Designing a minibinder against a HicB family antitoxin

The target is a HicB family antitoxin from a Eubacteriales toxin-antitoxin system, possibly just one domain of it. Its binding site combines a helix bearing hydrophobic and charged side chains with a neighboring strand and loops.

Target sequence: MVTNLLEYKGYHTKIQYDCESHSLRGKIEGINDYVDFQTSDPSKVEDEFHKAVDDYLIFCEKMGKCPDKEYKGTFNIRINPNLHKRLAIYADKIGTSLNSTVESAIIYYLNDKTENVDPLIIDVM

Starting binder, 80 residues: SLEAEREALSTLIFNVLFQAWRRYGDSEDEVLAATSDRLAEIYRGARGMSPEDVREEALEVIRGMKAQGARIDARRRAAQ

Modelled complex:
């Protein structure tokens, strides 16, 4: 279980303690750019995260760079070939794309694991 | 691939400049002093540039950043 997760403006971080520096630190997760922060004052850790995000957005604007979004929905995976075949056959059977089938499976899994209340029926179109 | 190598290089340069900017703001002298050795390593590995060439390119990047920031700030004031 992760208990030190923070989110701000669509970015997230996981706070960690650095024993060598006796400080709390984190970085923005899920992007290619490297944006970090640290503080020795636990009461300021969220403020430092917010400042890091704001500084990143300001600097991206100054550089004329589009800020990396946390996740763009495209990534590479490697799965068991038989599972790949089963997904492709199922997608054909129900008249949808492989991507849509995989997305539906991910939605179902995440709703089942993260909400802890009612299972969600994901509309598969 | 060449696209992946270019993106990795751009990310390294961005990170070096960003960390210096966070500490020193828009002070060209301080940002240049803080980044010149790292930028030289990055460009030496990619382009074989002399230290003077790297310094001049870093200055051009910093000046472009200031010019872009000034244009953005002016647009924000006009939109108020």
């Amino acid at each position: 279980m992760v208990t030190n997760l923070l989110e701000y403006k669509g970015y997230h971080t996981k706070i960690q303690y650095d024993c060598e520096s006796h400080s709390l630190r984190g970085k923005i997760e899920g992007i290619n750019d490297y944006v970090d922060f640290q503080t020795s004052d636990p009461s300021k850790v969220e403020d430092e995260f917010h400042k890091a995000v704001d500084d990143y957005l300001i600097f991206c604007e100054k550089m004329g760079k589009c800020p990396d979004k946390e996740y763009k929905g495209t990534f590479n995976i490697r799965i068991n070939p038989n599972l790949h075949k089963r997904l492709a056959i199922y997608a054909d059977k129900i008249g949808t794309s492989l991507n849509s089938t995989v997305e539906s499976a991910i939605i179902y899994y995440l709703n089942d694991k993260t909400e802890n209340v009612d299972p969600l029926i994901i509309d598969v179109m | 691939s060449l696209e992946a190598e270019r993106e990795a290089l751009s990310t390294l340069i961005f990170n070096v400049l960003f960390q210096a900017w966070r500490r020193y703001g828009d002070s060209e002298d301080e940002v240049l002093a803080a980044t010149s050795d790292r930028l030289a390593e990055i460009y030496r590995g990619a382009r074989g540039m002399s230290p003077e060439d790297v310094r001049e390119e870093a200055l051009e990047v910093i000046r472009g950043m200031k010019a872009q920031g000034a244009r953005i700030d002016a647009r924000r004031r006009a939109a108020q």

Target residues are marked as such; all others belong to the binder. Initially, helix 1 lays F14, F18 and W21 around target F59, while R22 pairs with target D36 and D55. Helix 3 rests against target F59 and E61 through M63.

All structures and outcomes here are computed predictions, with no laboratory measurement behind them. Each variant is made from, and compared with, the template, meaning the best design so far.

1. Q: Is R44H a gain or a loss for binding? A: A predicted gain. This helix 2 position makes no lasting target contact as either arginine or histidine, so contacts do not explain the improvement. R44H joins the template.

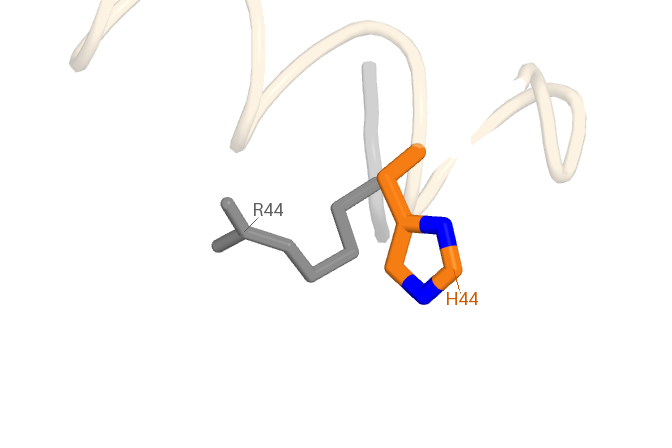
R44H, with no target residue near enough to draw; close-ups show old side chains in gray, new ones in orange and target residues in blue. The close-ups each come from a single predicted structure, whose polar contacts are dashed; the text counts only contacts that most of the models share.

2. Q: How does F14Q/M65L/R75L change binding? A: It sharply erodes predicted binding, leaving no reliable pose. F14 had nestled against target Y56, F59, C60 and M63; on helix 3, M65 touched the same patch, while R75 had no steady partner. Polar glutamine probably suits this greasy surface poorly, though no edit is isolated.

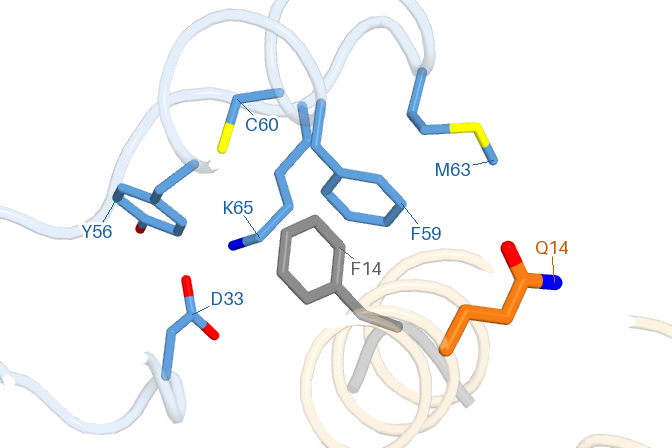
F14Q with target D33, Y56, F59, C60, M63 and K65.

3. Q: Does R22K/M65R/Q68N strengthen or weaken the complex? A: It greatly weakens the modelled complex. K22 keeps arginine's bonds to target D36 but loses target D55 and A52, perhaps because one amine cannot span both acids. Helix 3 also loosens: R65 retains only target M63, N68 leaves target K62, and contacts with target E61 vanish.

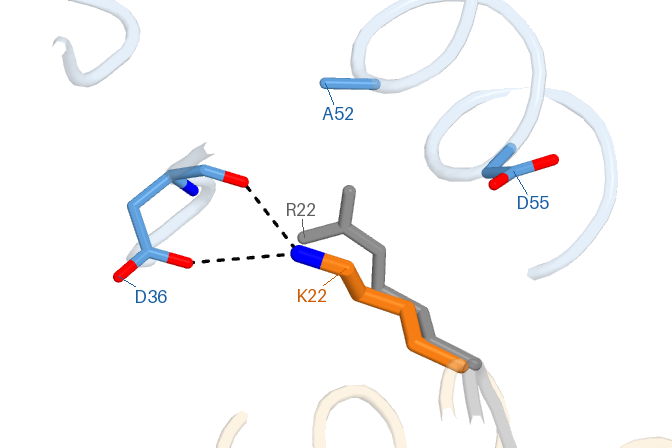
R22K with target D36, A52 and D55.

4. Q: Is A4R/T35K/A40V beneficial, detrimental or neutral? A: Strongly beneficial, by prediction. R4 on helix 1 and K35 on helix 2 make no steady contact, like their predecessors. Helix 2 now engages target M63: V40 and Y43 pack against it and H44 hydrogen-bonds to its backbone, while helix 3's M65 and Q68 let go. This rearrangement may explain the gain, but no single edit can claim it. All three join the template.

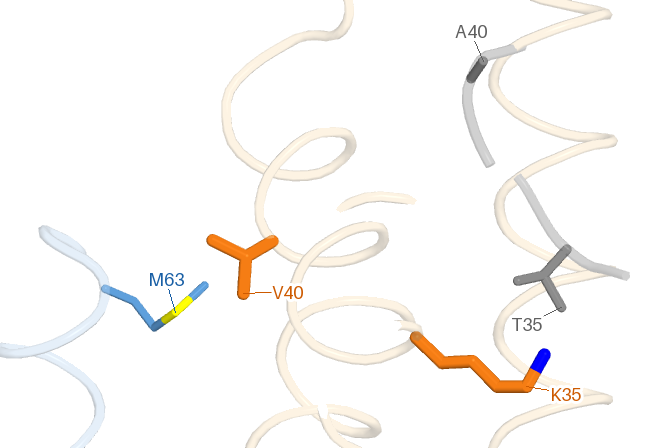
A40V and T35K with target M63, the old binder overlaid on the new pose.

5. Q: Would you call F14G/L17A/R22E a gain or a loss? A: A large predicted loss. Along helix 1, glycine gives up nearly all of F14's packing, A17 still meets target F59 and M63 as leucine did, and E22 replaces two salt bridges with a negative charge near target D55. Lost packing and repulsion plausibly both contribute.

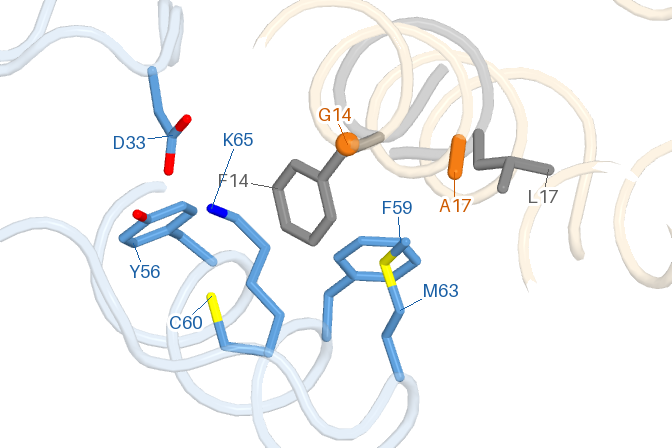
F14G and L17A with target residues including Y56, F59 and M63.

6. Q: What does F14Y/W21Y/Y43R do to binding? A: It severely erodes computed binding. Y14 keeps phenylalanine's partners, but the smaller ring at 21 loses target I58 and K62, and R43 only grazes target M63 and K65. H44's hydrogen bond and R22's salt bridge to target D36 also disappear, so the damage may be shared.

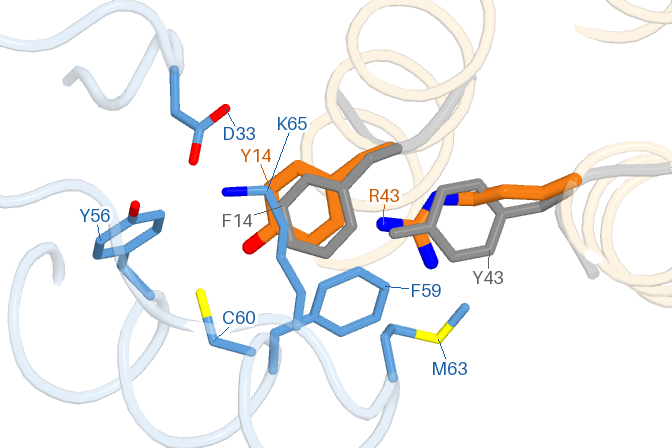
F14Y and Y43R with target residues including F59, M63 and K65, the old binder overlaid on the new pose.

7. Q: Does Q19D strengthen or weaken the complex? A: Neither, by prediction. This helix 1 position loses its hydrogen bond to the backbone of target Y34, and R22 loses target A52 and D55. Those contacts appear dispensable here. The template keeps Q19.

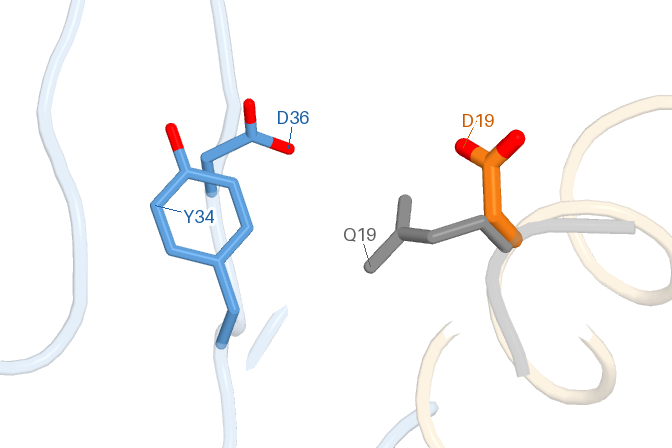
Q19D with target Y34 and D36.

8. Q: Which label fits D26Q: beneficial, detrimental or neutral? A: Highly detrimental in the model. Loop residue D26 only brushes target K62, and glutamine has no steady partner. Elsewhere, V40 and Y43 leave target M63, and W21 leaves target K62. Aspartate may hold the loop in a shape that positions helix 2, but its direct contacts explain little.

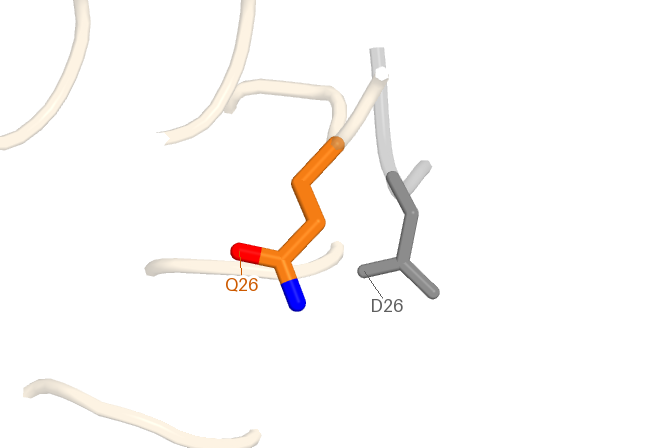
D26Q, the old binder overlaid on the new pose, with no target residue in range.

9. Q: Is A46M/E52R/A67E a gain or a loss? A: A predicted wash. Position 46 in a loop and positions 52 and 67 on helix 3 lack steady target contacts before and after. W21 loses target K62 at no evident cost. The template stands.

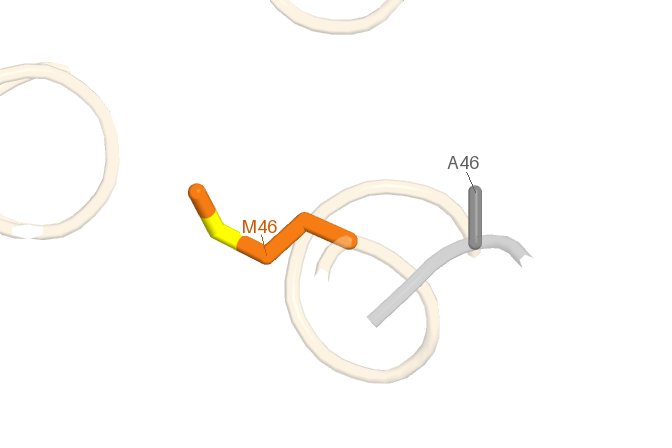
A46M, with no target residue close enough to show.

10. Q: How does V40A affect binding? A: It leaves predicted binding about as is. Alanine only skims target M63, where valine packed, but H44 now leans on that methionine and may compensate. Valine therefore seems unnecessary for maintaining variant 4's gain, though it stays in the template.

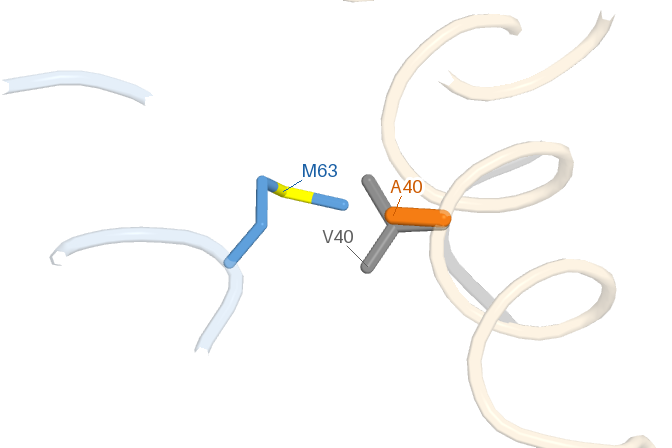
V40A with target M63.

11. Q: Does F14M/F18Q/V40I strengthen or weaken the complex? A: It weakens the predicted complex drastically, and no dependable pose emerges. Both helix 1 phenylalanines go, including F18, which lay against target V35, D55, Y56 and F59. Losing two rings seems a likelier cause than enlarging V40 beside target M63, although the edits are not separated.

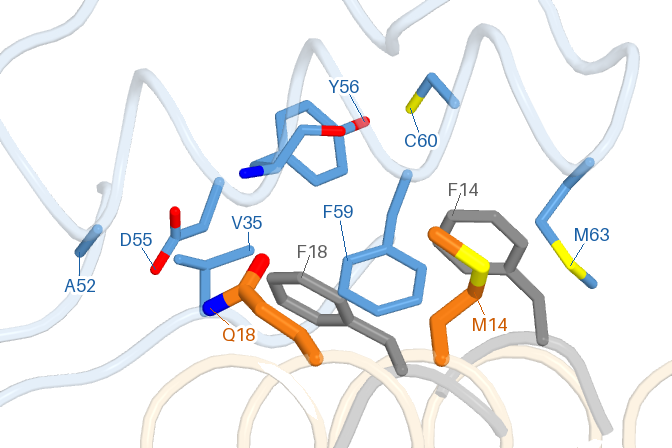
F14M and F18Q with target residues including V35, Y56 and F59.

12. Q: Is E28G beneficial, detrimental or neutral? A: Neutral, as computed. Neither residue at this loop position holds a target contact, so the side chain appears expendable. The template retains E28.

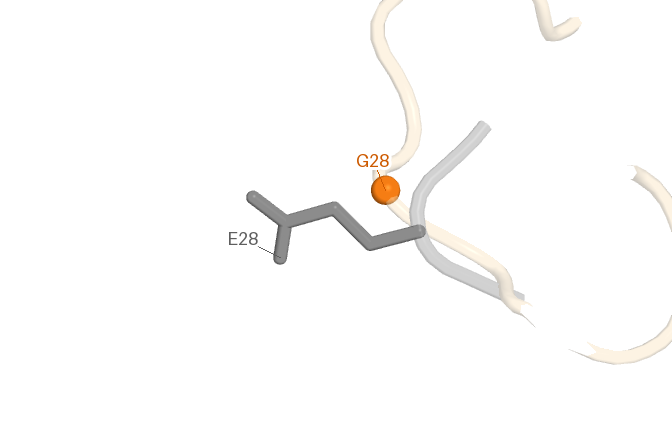
E28G, with no target residue within drawing distance.

13. Q: Would you expect a gain or a loss from K35T/V40A/Q68E? A: A large predicted loss. Positions 40, 43 and 44 release target M63, while helix 3 returns, placing E68 against target K62 and M65 against target F59 and M63. Since V40A alone is tolerated, suspicion falls on Q68E, the noncontacting K35T, or the combination.

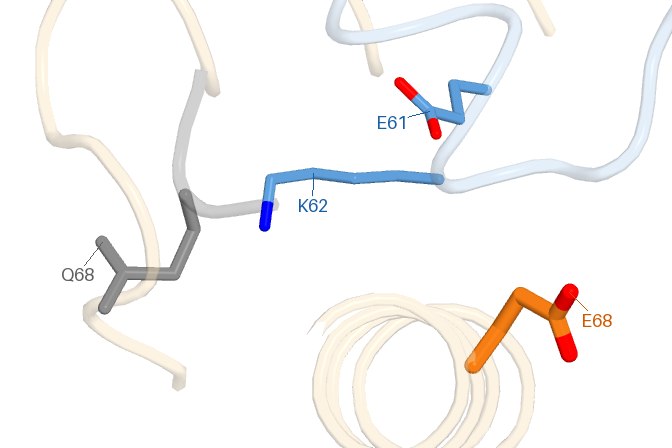
Q68E with target E61 and K62, the old binder overlaid on the new pose.

14. Q: How does R22F alter binding? A: It erodes modelled binding heavily, with no trustworthy pose to inspect. Phenylalanine cannot reproduce arginine's salt bridges to target D36 and D55 or its backbone hydrogen bond, which suggests that this acidic spot suits a positive hydrogen-bond donor.

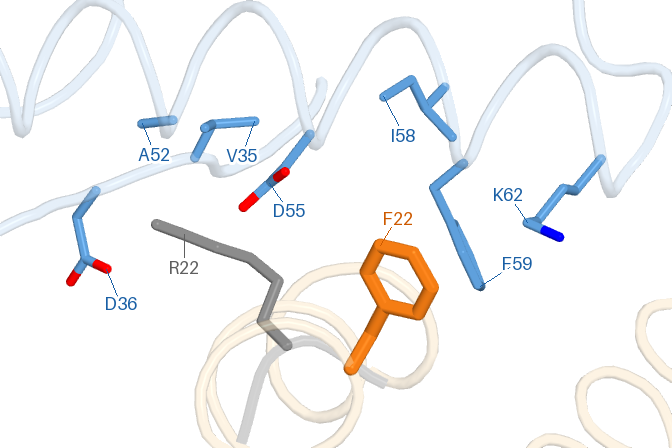
R22F with target residues including D36, A52 and D55.

15. Q: Does W21Y/Y43F/Q68E strengthen or weaken the complex? A: It greatly weakens the computed complex, and the binder's placement becomes uncertain. W21 had covered target D55, I58, F59 and K62, Y43 met target M63, and Q68 had no steady partner. Keeping rings at 21 and 43 is apparently insufficient, but blame cannot be assigned to one edit.

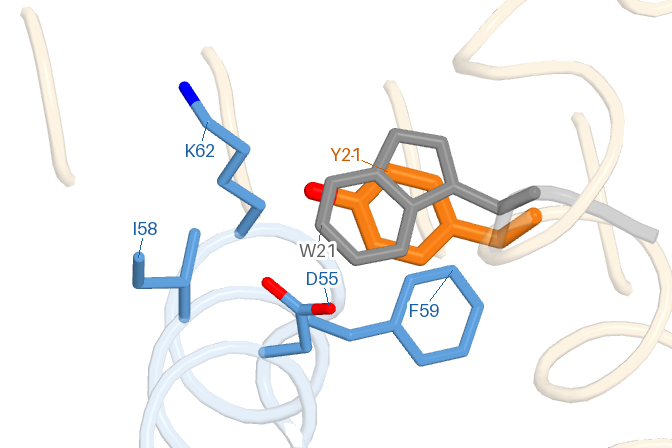
W21Y with target D55, I58, F59 and K62.

16. Q: How would you label F14R: beneficial, detrimental or neutral? A: Detrimental, by prediction. Arginine gains a salt bridge to target D33 but sits near the like charge of target K65 and abandons target Y56, F59, C60 and M63. The new ion pair apparently cannot repay the lost hydrophobic packing.

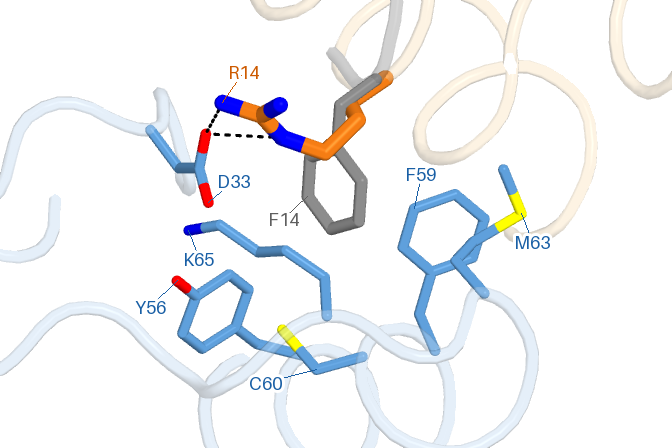
F14R with target residues including D33, F59 and K65.

17. Q: Is Y43F a gain or a loss for binding? A: A large predicted loss. Removing just the hydroxyl ends this residue's packing against target M63; V40 and H44 also release that methionine, and M65 moves in. The hydroxyl may help position helix 2, although it has no evident hydrogen bond to the target.

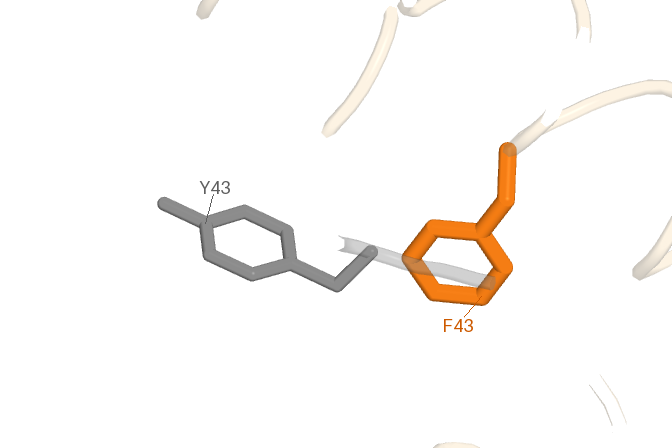
Y43F, the old binder overlaid on the new pose, with no target residue near enough to draw.

18. Q: What does R22Y do to binding? A: It erodes predicted binding. Tyrosine rests against target A52 and D55 but forfeits arginine's salt bridges and backbone hydrogen bond. Neighboring R23 picks up a salt bridge to target D36, perhaps explaining why the loss is milder than with phenylalanine.

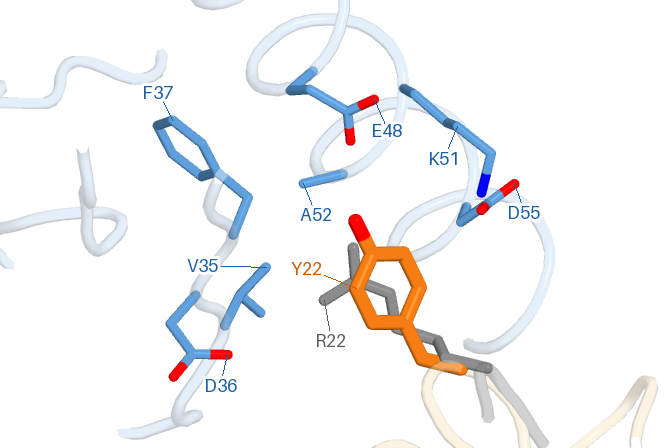
R22Y with target residues including D36, A52 and D55.

The best design overall is variant 4, carrying A4R/T35K/A40V/R44H, and it is predicted to bind far better than the start.

Final sequence: SLEREREALSTLIFNVLFQAWRRYGDSEDEVLAAKSDRLVEIYHGARGMSPEDVREEALEVIRGMKAQGARIDARRRAAQ

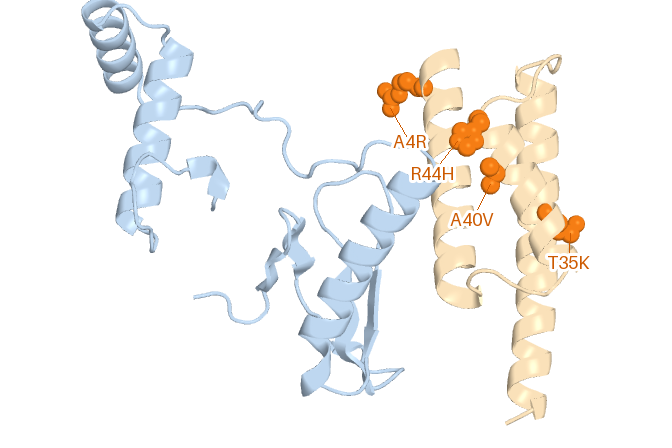
The final complex, with the target pale blue, the binder pale orange and side chains that differ from the start as orange spheres.

The predictions favor a hydrophobic face on helix 1, with F14, L17, F18 and W21 surrounding target F59. The case for a ring is clearest at 14, since the other three change only in combinations. Beside them, target D36 and D55 favor arginine at 22 over an aromatic side chain.

They also favor helix 2, rather than helix 3, against target M63, with tyrosine at 43, histidine at 44, and valine or alanine at 40. Aspartate at 26 is worth keeping despite its sparse contact, whereas positions 19, 28, 46, 52 and 67 tolerate the edits tried. They argue against putting charge at 14, removing arginine at 22, or making even conservative edits, such as D26Q and Y43F, that draw helix 2 off target M63.